Antibody edits against a Pediococcus HAD family hydrolase

The target is a HAD family hydrolase from Pediococcus. The site spans helices and loops, mixing hydrophobic side chains with polar and charged ones.

Target sequence: MTKYKVALFDLDNTLLKTEDASVAALTYALNQDGVEVTPQAIVELMGLPGIDMARELGSSNPAKTIDIFNERINQEVDLIKEYDGIDEMFAGLRELGIEYGIVTSKLRRVFDDEMRSFPKIRAIEKVVLSDDTKKHKPHADPIEFGMQKYFPKLNRADVIYVGDSLFDMQSAHAAGVDFANAGWGAIPANDFSEAEYILKTPTDLLEIVK

Starting antibody Fv: VH: QVQLQESGPGLVKPSETLSLTCTVSGFSITYFDLHWVRQAPGKGLEWLGVIDFAGKTHYNTPFTSRLTISVDTSKNQFSLKLSSVTAADTAVYYCARELIQALRHWGQGTLVTVSS VL: EIVLTQSPDFQSVTPKEKVTITCRASQSVRNHLHWYQQKPDQSPKLLIKHAKYRTSGIPSRFSGSGSGTDFTLTINSLEAEDAATYYCQQNRRKPWTFGQGTKLEIK

Here is the predicted structure of the unmutated complex.
């Protein structure tokens, strides 16, 4: 009946507005290395793997900077918000009988700490984390792992991936699944013309999955 | 730190195959799109092609029949082969890493001369 | 194929002056236009990405503007070390293309 049977979601800047927290935490982490940055410089690089973000921003030890960032982000949780319309979107998916899960680049430790503040998202049982795969976005591995673990009998055509970054789109297409760009969280400068859908609000997803 | 270095013969005879390797450090080649660009002496920059993170290639139109870009993940290297070269292929050849849709990191370049 | 045309091809300039280099695309590239600096015997160096964003470590005297088909690189208060060839580049559509270059020399 529905066009898709499963919707998989990125977490950061797709389900949760994490930009402000990420900017605060990465500014702090770079300052520990003596590097000053503007929020705009950080925002322009969002979507990159964290080590590459830190390197591009001038960190002398990107791995250490990202370790500090991951510890610091938990202190910035008050800046993290759900996007408007997310609750309505999930309710609509349940009404349509569409299952859903999370595929994120967060480590287990960071995810568990952050989700204490977001019990509705924490209640989502089908989650793929950075710890679950050797290869990460833009590779297909996170999405393929989620499909194998949680939806082993579904075709790739039954699945849509929703995300805000170029790496999300690349990962979806590498996995052979359709991609919907979460326009409410996406950096406007990025080119999503190859996405199957570009959504303006979360509830727009309900119109395409029917 | 991110580094790219081109290597290969500096002199290639006409009609033969030009073959170059780019050795990279500071990142894994399987996570980024990797490019070759060349510059004929005294001329501008010319994009040759790309191999993406998944191994898919795209070549500039004049080179589609002669150019092969490939990766060797075990050596963290990617390579260029250009067949049937002529004097017009004399150039400095650069490898480069794409980062957020721009060529952020470049090798030093290597001059390849096509001459008898 | 998207053709990028720079202007001027060459300019001899005095230190401390303001320099403007233009790049015109044959069709819209939105903001997918980048600027590179190449000093003699060196590889290109990314200056400005997405029309207006300086790369880390690039002096504030460099700025970029424009969208669509018309783009400008500006150097406020030129320094002697800025003598180089400057290229615009688009990646809105493959094949990626460069402008023909603008060479700046110091008087």
């Amino acid at each position: 009946m529905t066009k898709y049977k499963v919707a998989l979601f990125d977490l950061d800047n797709t389900l949760l507005k994490t930009e402000d927290a990420s900017v605060a935490a990465l500014t702090y982490a770079l300052n520990q290395d003596g590097v000053e940055v503007t929020p705009q410089a950080i925002v322009e690089l969002m979507g990159l793997p964290g080590i590459d973000m830190a390197r591009e921003l001038g960190s002398s030890n990107p791995a250490k900077t990202i370790d500090i960032f991951n510890e610091r982000i938990n202190q910035e949780v008050d800046l993290i918000k759900e996007y408007d319309g997310i609750d309505e979107m999930f309710a609509g998916l349940r009404e349509l009988g569409i299952e859903y899960g999370i595929v994120t680049s967060k480590l287990r430790r960071v995810f568990d700490d952050e989700m204490r503040s977001f019990p509705k998202i924490r209640a989502i049982e089908k989650v793929v984390l950075s710890d679950d795969t050797k290869k990460h976005k833009p590779h297909a591995d996170p999405i393929e792992f989620g499909m194998q673990k949680y939806f082993p009998k579904l075709n790739r055509a039954d699945v849509i991936y929703v995300g805000d970054s170029l790496f999300d789109m690349q990962s979806a297409h590498a996995a052979g699944v359709d991609f919907a760009n979460a326009g409410w969280g996406a950096i406007p400068a990025n080119d999503f013309s190859e996405a199957e859908y570009i959504l303006k609000t979360p509830t727009d997803l309900l119109e395409i999955v029917k | 730190q991110v580094q790219l270095q081109e290597s290969g013969p500096g002199l290639v005879k006409p009609s033969e195959t030009l073959s170059l390797t780019c050795t990279v450090s500071g990142f894994s080649i399987t996570y980024f799109d990797l490019h070759w660009v060349r510059q004929a002496p005294g001329k501008g920059l010319e994009w040759l092609g790309v191999i993406d993170f998944a191994g898919k290639t795209h070549y500039n139109t004049p080179f589609t029949s002669r150019l092969t870009i490939s990766v060797d993940t075990s050596k963290n290297q990617f390579s260029l082969k250009l067949s049937s070269v002529t004097a017009a292929d004399t150039a400095v050849y650069y490898c480069a890493r794409e980062l957020i849709q721009a060529l952020r990191h470049w090798g030093q370049g290597t001059l390849v001369t096509v001459s008898s | 194929e998207i053709v990028l045309t720079q202007s001027p091809d060459f300019q001899s300039v005095t230190p401390k002056e303001k320099v403007t280099i233009t790049c015109r695309a044959s069709q819209s590239v939105r903001n997918h236009l980048h600027w590179y600096q190449q000093k003699p015997d060196q590889s290109p160096k990314l200056l400005i990405k997405h029309a207006k964003y300086r790369t880390s470590g690039i002096p504030s005297r460099f700025s970029g503007s424009g969208s669509g088909t018309d783009f400008t690189l500006t150097i406020n208060s030129l320094e002697a070390e800025d003598a180089a060839t400057y290229y615009c580049q688009q990646n809105r559509r493959k094949p990626w293309t460069f402008g023909q270059g603008t060479k700046l020399e110091i008087k």

Binder residues carry HC for heavy chain or LC for light chain, and unprefixed residues belong to the target. Numbering runs sequentially along each chain. All structures and binding effects are computed, not measured.

Problem: HC R104, in CDR-H3, has no consistent target contact. Could HC R104S cost the binder some of its grip?

Solution: Yes, the predicted grip loosens, and the starting design remains the parent sequence. The candidate cannot be placed reliably on the target, so contacts do not explain the loss.

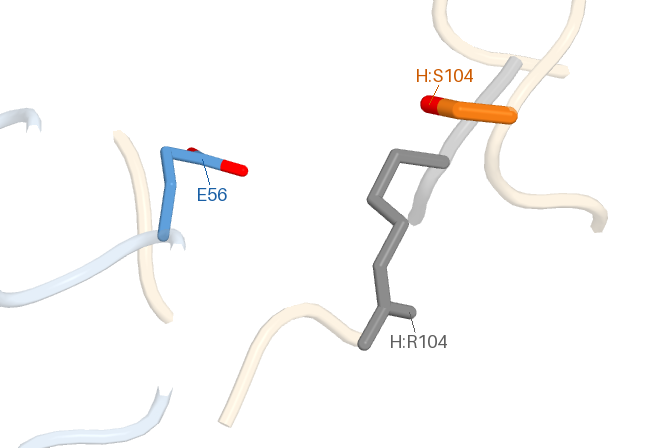
HC R104S near target E56, with the old side chain gray, the new one orange and the target blue. In every panel, a dashed line is a polar contact in that particular model; the description keeps to bonds found in a majority of the models.

Problem: HC F53, in CDR-H2, rests against P138, H139, Q170 and A174, while LC Y53, in CDR-L2, has no regular partner. Could HC F53I with LC Y53W boost binding?

Solution: No, the pair is predicted to reduce binding and is dropped. The binding geometry is uncertain. Isoleucine may cover this patch less well than a flat ring, though either edit could be responsible.

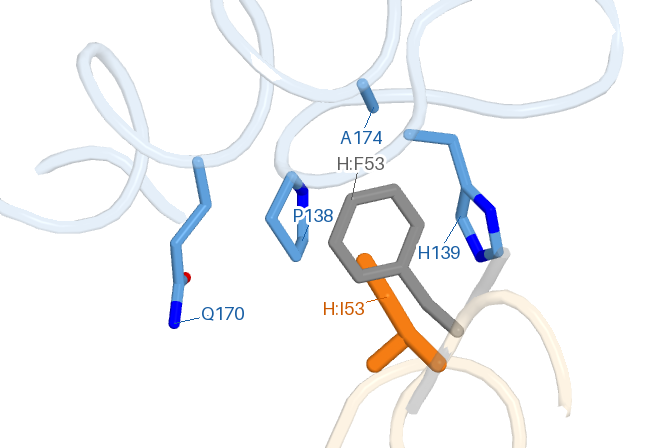
HC F53I with target P138, H139, Q170 and A174.

Problem: HC T30, in CDR-H1, hydrogen-bonds through its backbone to H139. What is the expected affinity change for HC T30D?

Solution: A large predicted increase, and the edit enters the parent sequence. The backbone bond persists, LC N31 gains a hydrogen bond to the A189 backbone, and HC I100 loses contact with L45. The new negative charge may suit nearby K135, although no salt bridge is seen.

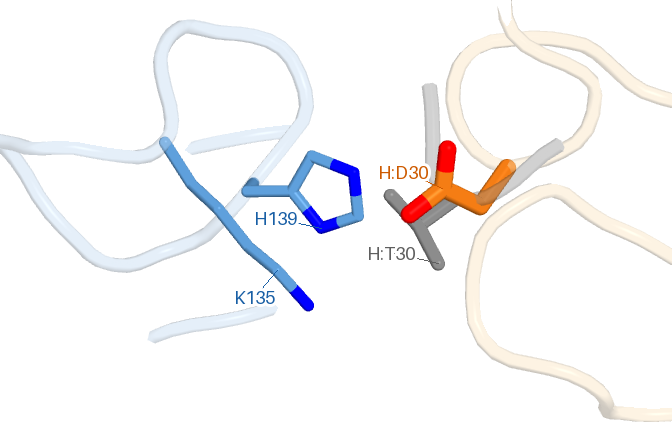
HC T30D with target K135 and H139.

Problem: HC D30 has that backbone bond, LC H32 in CDR-L1 touches and hydrogen-bonds to D191, and LC R54 in CDR-L2 grazes E44. Should HC D30E with LC H32S and LC R54L be considered a gain-of-binding variant?

Solution: Yes, it gains predicted binding, and all three edits carry forward. Both hydrogen bonds survive, LC S32 gives up the packing against D191, and LC L54 still grazes E44. These similar contacts leave the gain unexplained.

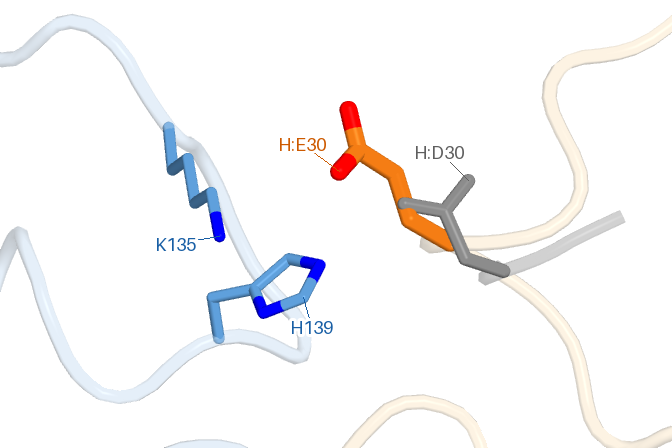
HC D30E with target K135 and H139.

Problem: HC R97, in CDR-H3, forms a salt bridge with D52, LC Y53 rests on A189, and LC L54 brushes E44. Could HC R97G, LC Y53W and LC L54D together cost some grip?

Solution: Yes, the modelled grip loosens, so the parent sequence stands. LC W53 reaches Q40, I187 and A189, and LC D54 skims Q40 and E44, but D52 loses both its salt bridge and its contact with HC F32. Those losses, or an acid placed near E44, may outweigh the larger ring's reach.

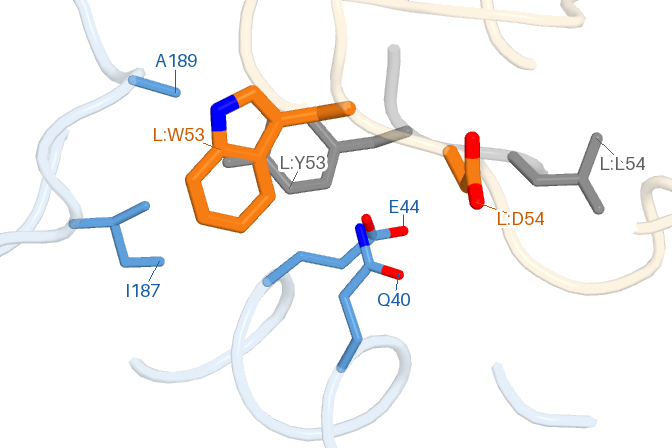
LC Y53W and LC L54D with target Q40, E44, I187 and A189.

Problem: HC Y31, in CDR-H1, lies against H136 and H139, and LC H50, in CDR-L2, against A189. Could HC Y31M with LC H50F boost binding?

Solution: No, predicted binding falls sharply, and neither edit is kept. No dependable bound arrangement emerges. Methionine may fit the target histidines less well than a ring, and phenylalanine lacks histidine's polar nitrogens, but the effects cannot be separated.

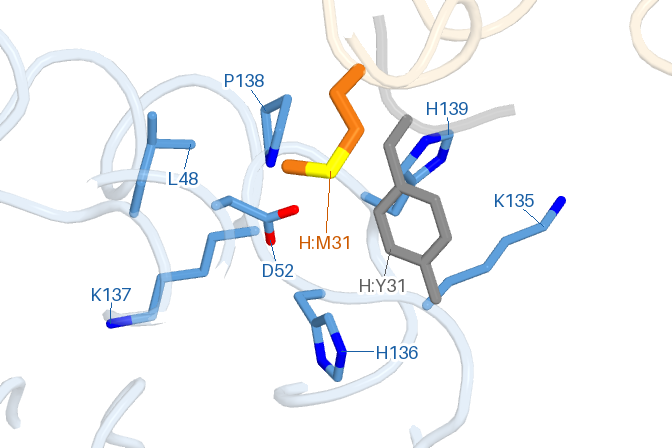
HC Y31M with target H136, P138, H139 and surrounding residues.

Problem: LC N31, in CDR-L1, hydrogen-bonds to the A189 backbone. What is the expected affinity change for LC N31K?

Solution: None to speak of, and the parent sequence is unchanged. Lysine bonds to the P188 backbone and leans on A189, plausibly an even trade.

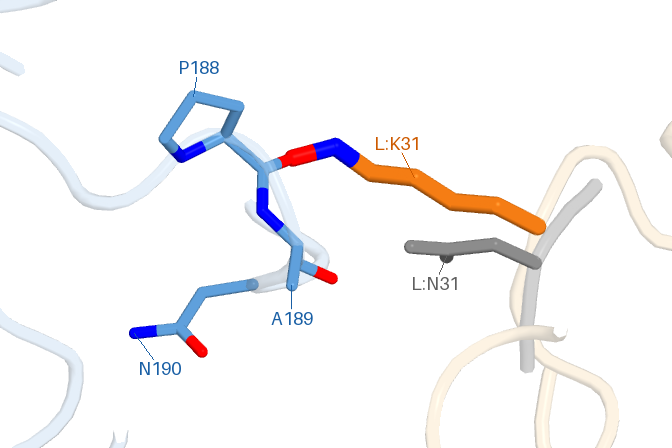
LC N31K with target P188, A189 and N190.

Problem: HC L34, in CDR-H1, makes no lasting target contact, and LC N31 bonds to the A189 backbone. Should HC L34N with LC N31K count as a gain-of-binding variant?

Solution: No, the predicted effect is neutral, and both edits are set aside. Neither new residue engages the target consistently, while HC F32 picks up F167. The bond from LC N31 seems dispensable, or its loss is offset.

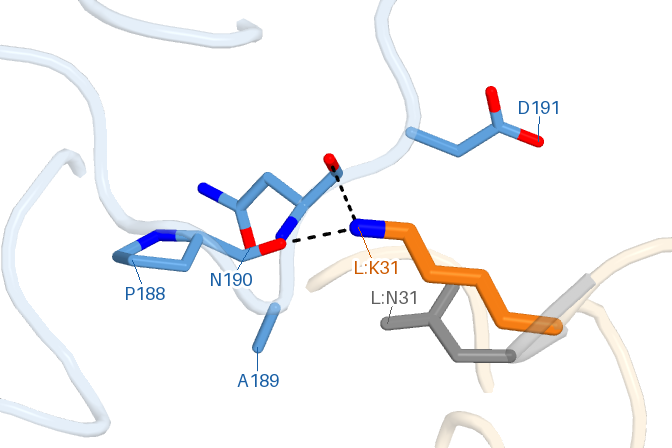
LC N31K with target P188, A189, N190 and D191.

Problem: HC Q101, in CDR-H3, contacts L166 and D191 and hydrogen-bonds to the D191 backbone. LC N31 bonds to the A189 backbone, and LC T55, in CDR-L2, grazes E56. Could HC Q101Y, LC N31I and LC T55Y cost the binder some grip?

Solution: Yes, the predicted grip loosens greatly, and the candidate is discarded. Its placement is unresolved, but lost amide hydrogen bonds or crowding by the tyrosines could contribute.

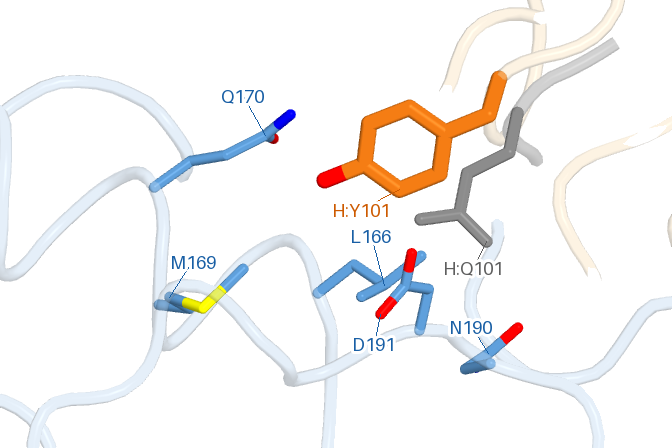
HC Q101Y with target L166, M169, Q170, N190 and D191.

Problem: HC I100, in CDR-H3, sits against L48, and LC T55 only brushes E56. Could HC I100F with LC T55L boost binding?

Solution: Yes, predicted binding rises greatly, and both edits join the parent sequence. HC F100 contacts E44, L45, M46, G47, L48, L166 and F167, while LC L55 skims Q40 and E44. Elsewhere, HC F32 shifts from D52 to F167, and framework residues HC V2 and LC K49 meet E56 and A189, respectively. The HC G26 backbone bond to R55 and a salt bridge between HC R104 and E56 disappear. The ring probably fills a largely hydrophobic pocket better, although neither edit is tested alone.

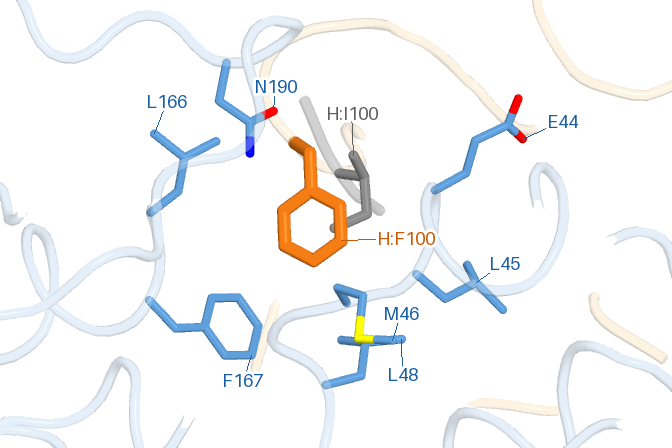
HC I100F with target E44, L45, M46, L48, L166, F167 and N190.

Problem: HC F32, in CDR-H1, touches L48 and F167. LC H50 bonds to the A189 backbone and contacts N190 and D191, while LC Y53 covers P188 and A189. What affinity change is expected from HC F32R, LC H50W and LC Y53V?

Solution: A large predicted decrease, so none is retained. With no trustworthy structure, the causes are tentative: a charge among hydrophobic residues, excess bulk against the target loop, or too little reach from valine.

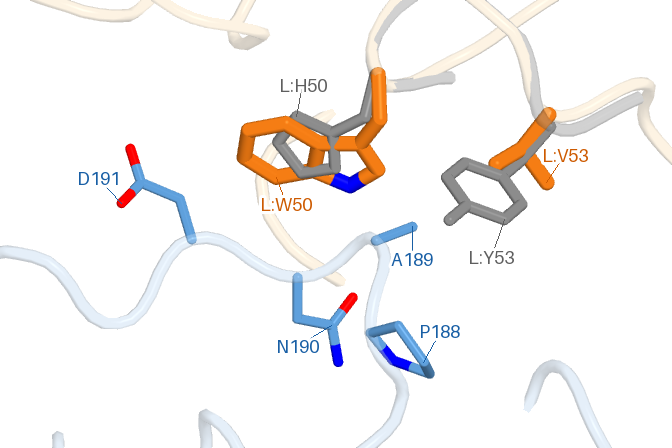
LC H50W and LC Y53V with target P188, A189, N190 and D191.

Problem: HC R104 now grazes E44, while LC R30 and LC N31, in CDR-L1, brush S193 and D191, respectively. Should HC R104S with LC R30Y and LC N31S be considered a gain-of-binding variant?

Solution: No, it loses much of its predicted binding, and the parent sequence stays. None of the new residues holds a target contact. LC S32 gains a bond to D191 and LC H50 meets A189, but HC F100 loses F167, and LC K49 loses A189 and N190. Peripheral residues may thus help position the central ones.

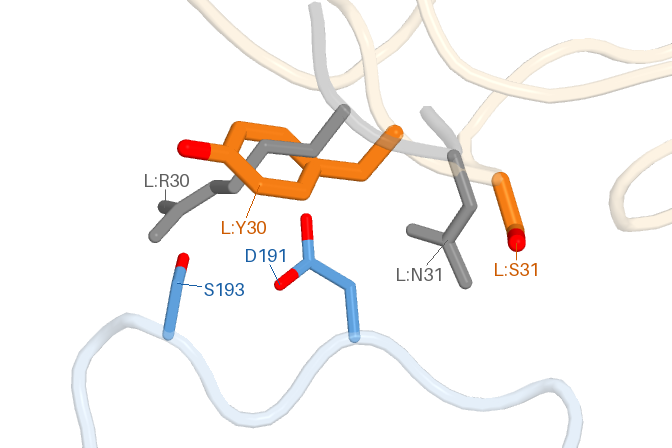
LC R30Y and LC N31S with target D191 and S193.

Problem: HC R97 now forms a salt bridge with E56, and LC Y53 covers P188 and A189. Could HC R97K with LC Y53V cost some grip?

Solution: Yes, the computed grip loosens greatly, and the pair is dropped. Lysine keeps the bridge, but valine only skims E44 and A189, and HC F100 loses M46, G47 and F167. New contacts from HC F32 to D52, and from HC L99 and HC H105 to E56, apparently fail to compensate. Either edit may unseat the HC F100 ring.

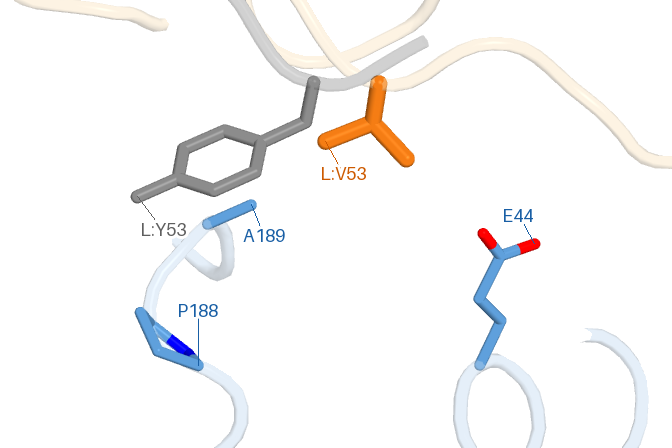
LC Y53V with target E44, P188 and A189.

Problem: HC Q101 still contacts L166 and D191 and bonds to the D191 backbone. Could HC Q101G boost binding?

Solution: No, it sharply reduces predicted binding and is not kept. Glycine maintains none of these contacts, LC K49 loses A189 and N190, and LC H50 loses N190. This lone edit suggests that glutamine helps hold the target loop against the light chain, though glycine may also make CDR-H3 more flexible.

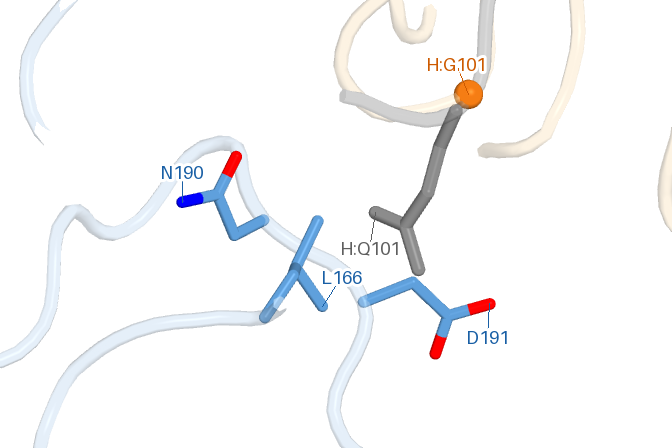
HC Q101G with target L166, N190 and D191.

The best design of the series carries HC T30E, HC I100F, LC H32S, LC R54L and LC T55L. It is predicted to bind far better than the start, with a confidently modelled interface.

Final sequence: VH: QVQLQESGPGLVKPSETLSLTCTVSGFSIEYFDLHWVRQAPGKGLEWLGVIDFAGKTHYNTPFTSRLTISVDTSKNQFSLKLSSVTAADTAVYYCARELFQALRHWGQGTLVTVSS VL: EIVLTQSPDFQSVTPKEKVTITCRASQSVRNSLHWYQQKPDQSPKLLIKHAKYLLSGIPSRFSGSGSGTDFTLTINSLEAEDAATYYCQQNRRKPWTFGQGTKLEIK

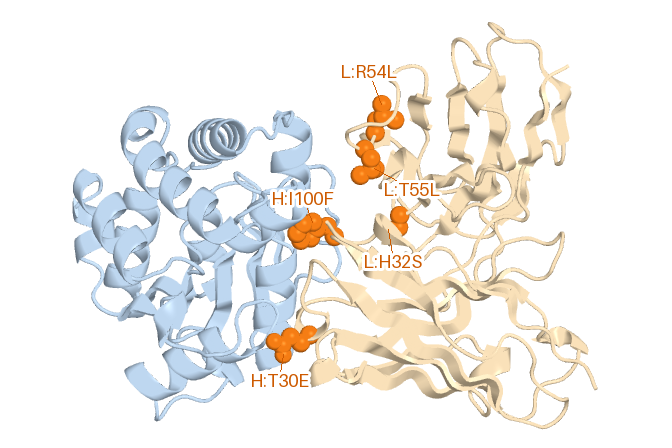
The final complex, with the target pale blue, the binder pale orange and side chains that differ from the start as orange spheres.

The predictions favor an aromatic ring at HC 100, between the E44 to L48 stretch and L166 and F167, supported by HC F32. Beside it, they favor glutamine at HC 101, bonding to the D191 backbone. Around H139 they prefer an acidic residue at HC 30 and rings at HC 31 and HC 53. HC R97 pairs with E56, while LC K49, LC H50 and LC Y53 hold the P188 to D191 loop through packing and hydrogen bonds. LC L54 and LC S56 add hydrogen bonds in the T38 to E44 region.

The clearest edits to avoid are HC Q101G and HC R104S, each of which lowers predicted binding alone. Replacing the interface aromatics of the final design or HC R97 also looks unfavorable, though that evidence comes only from combined edits.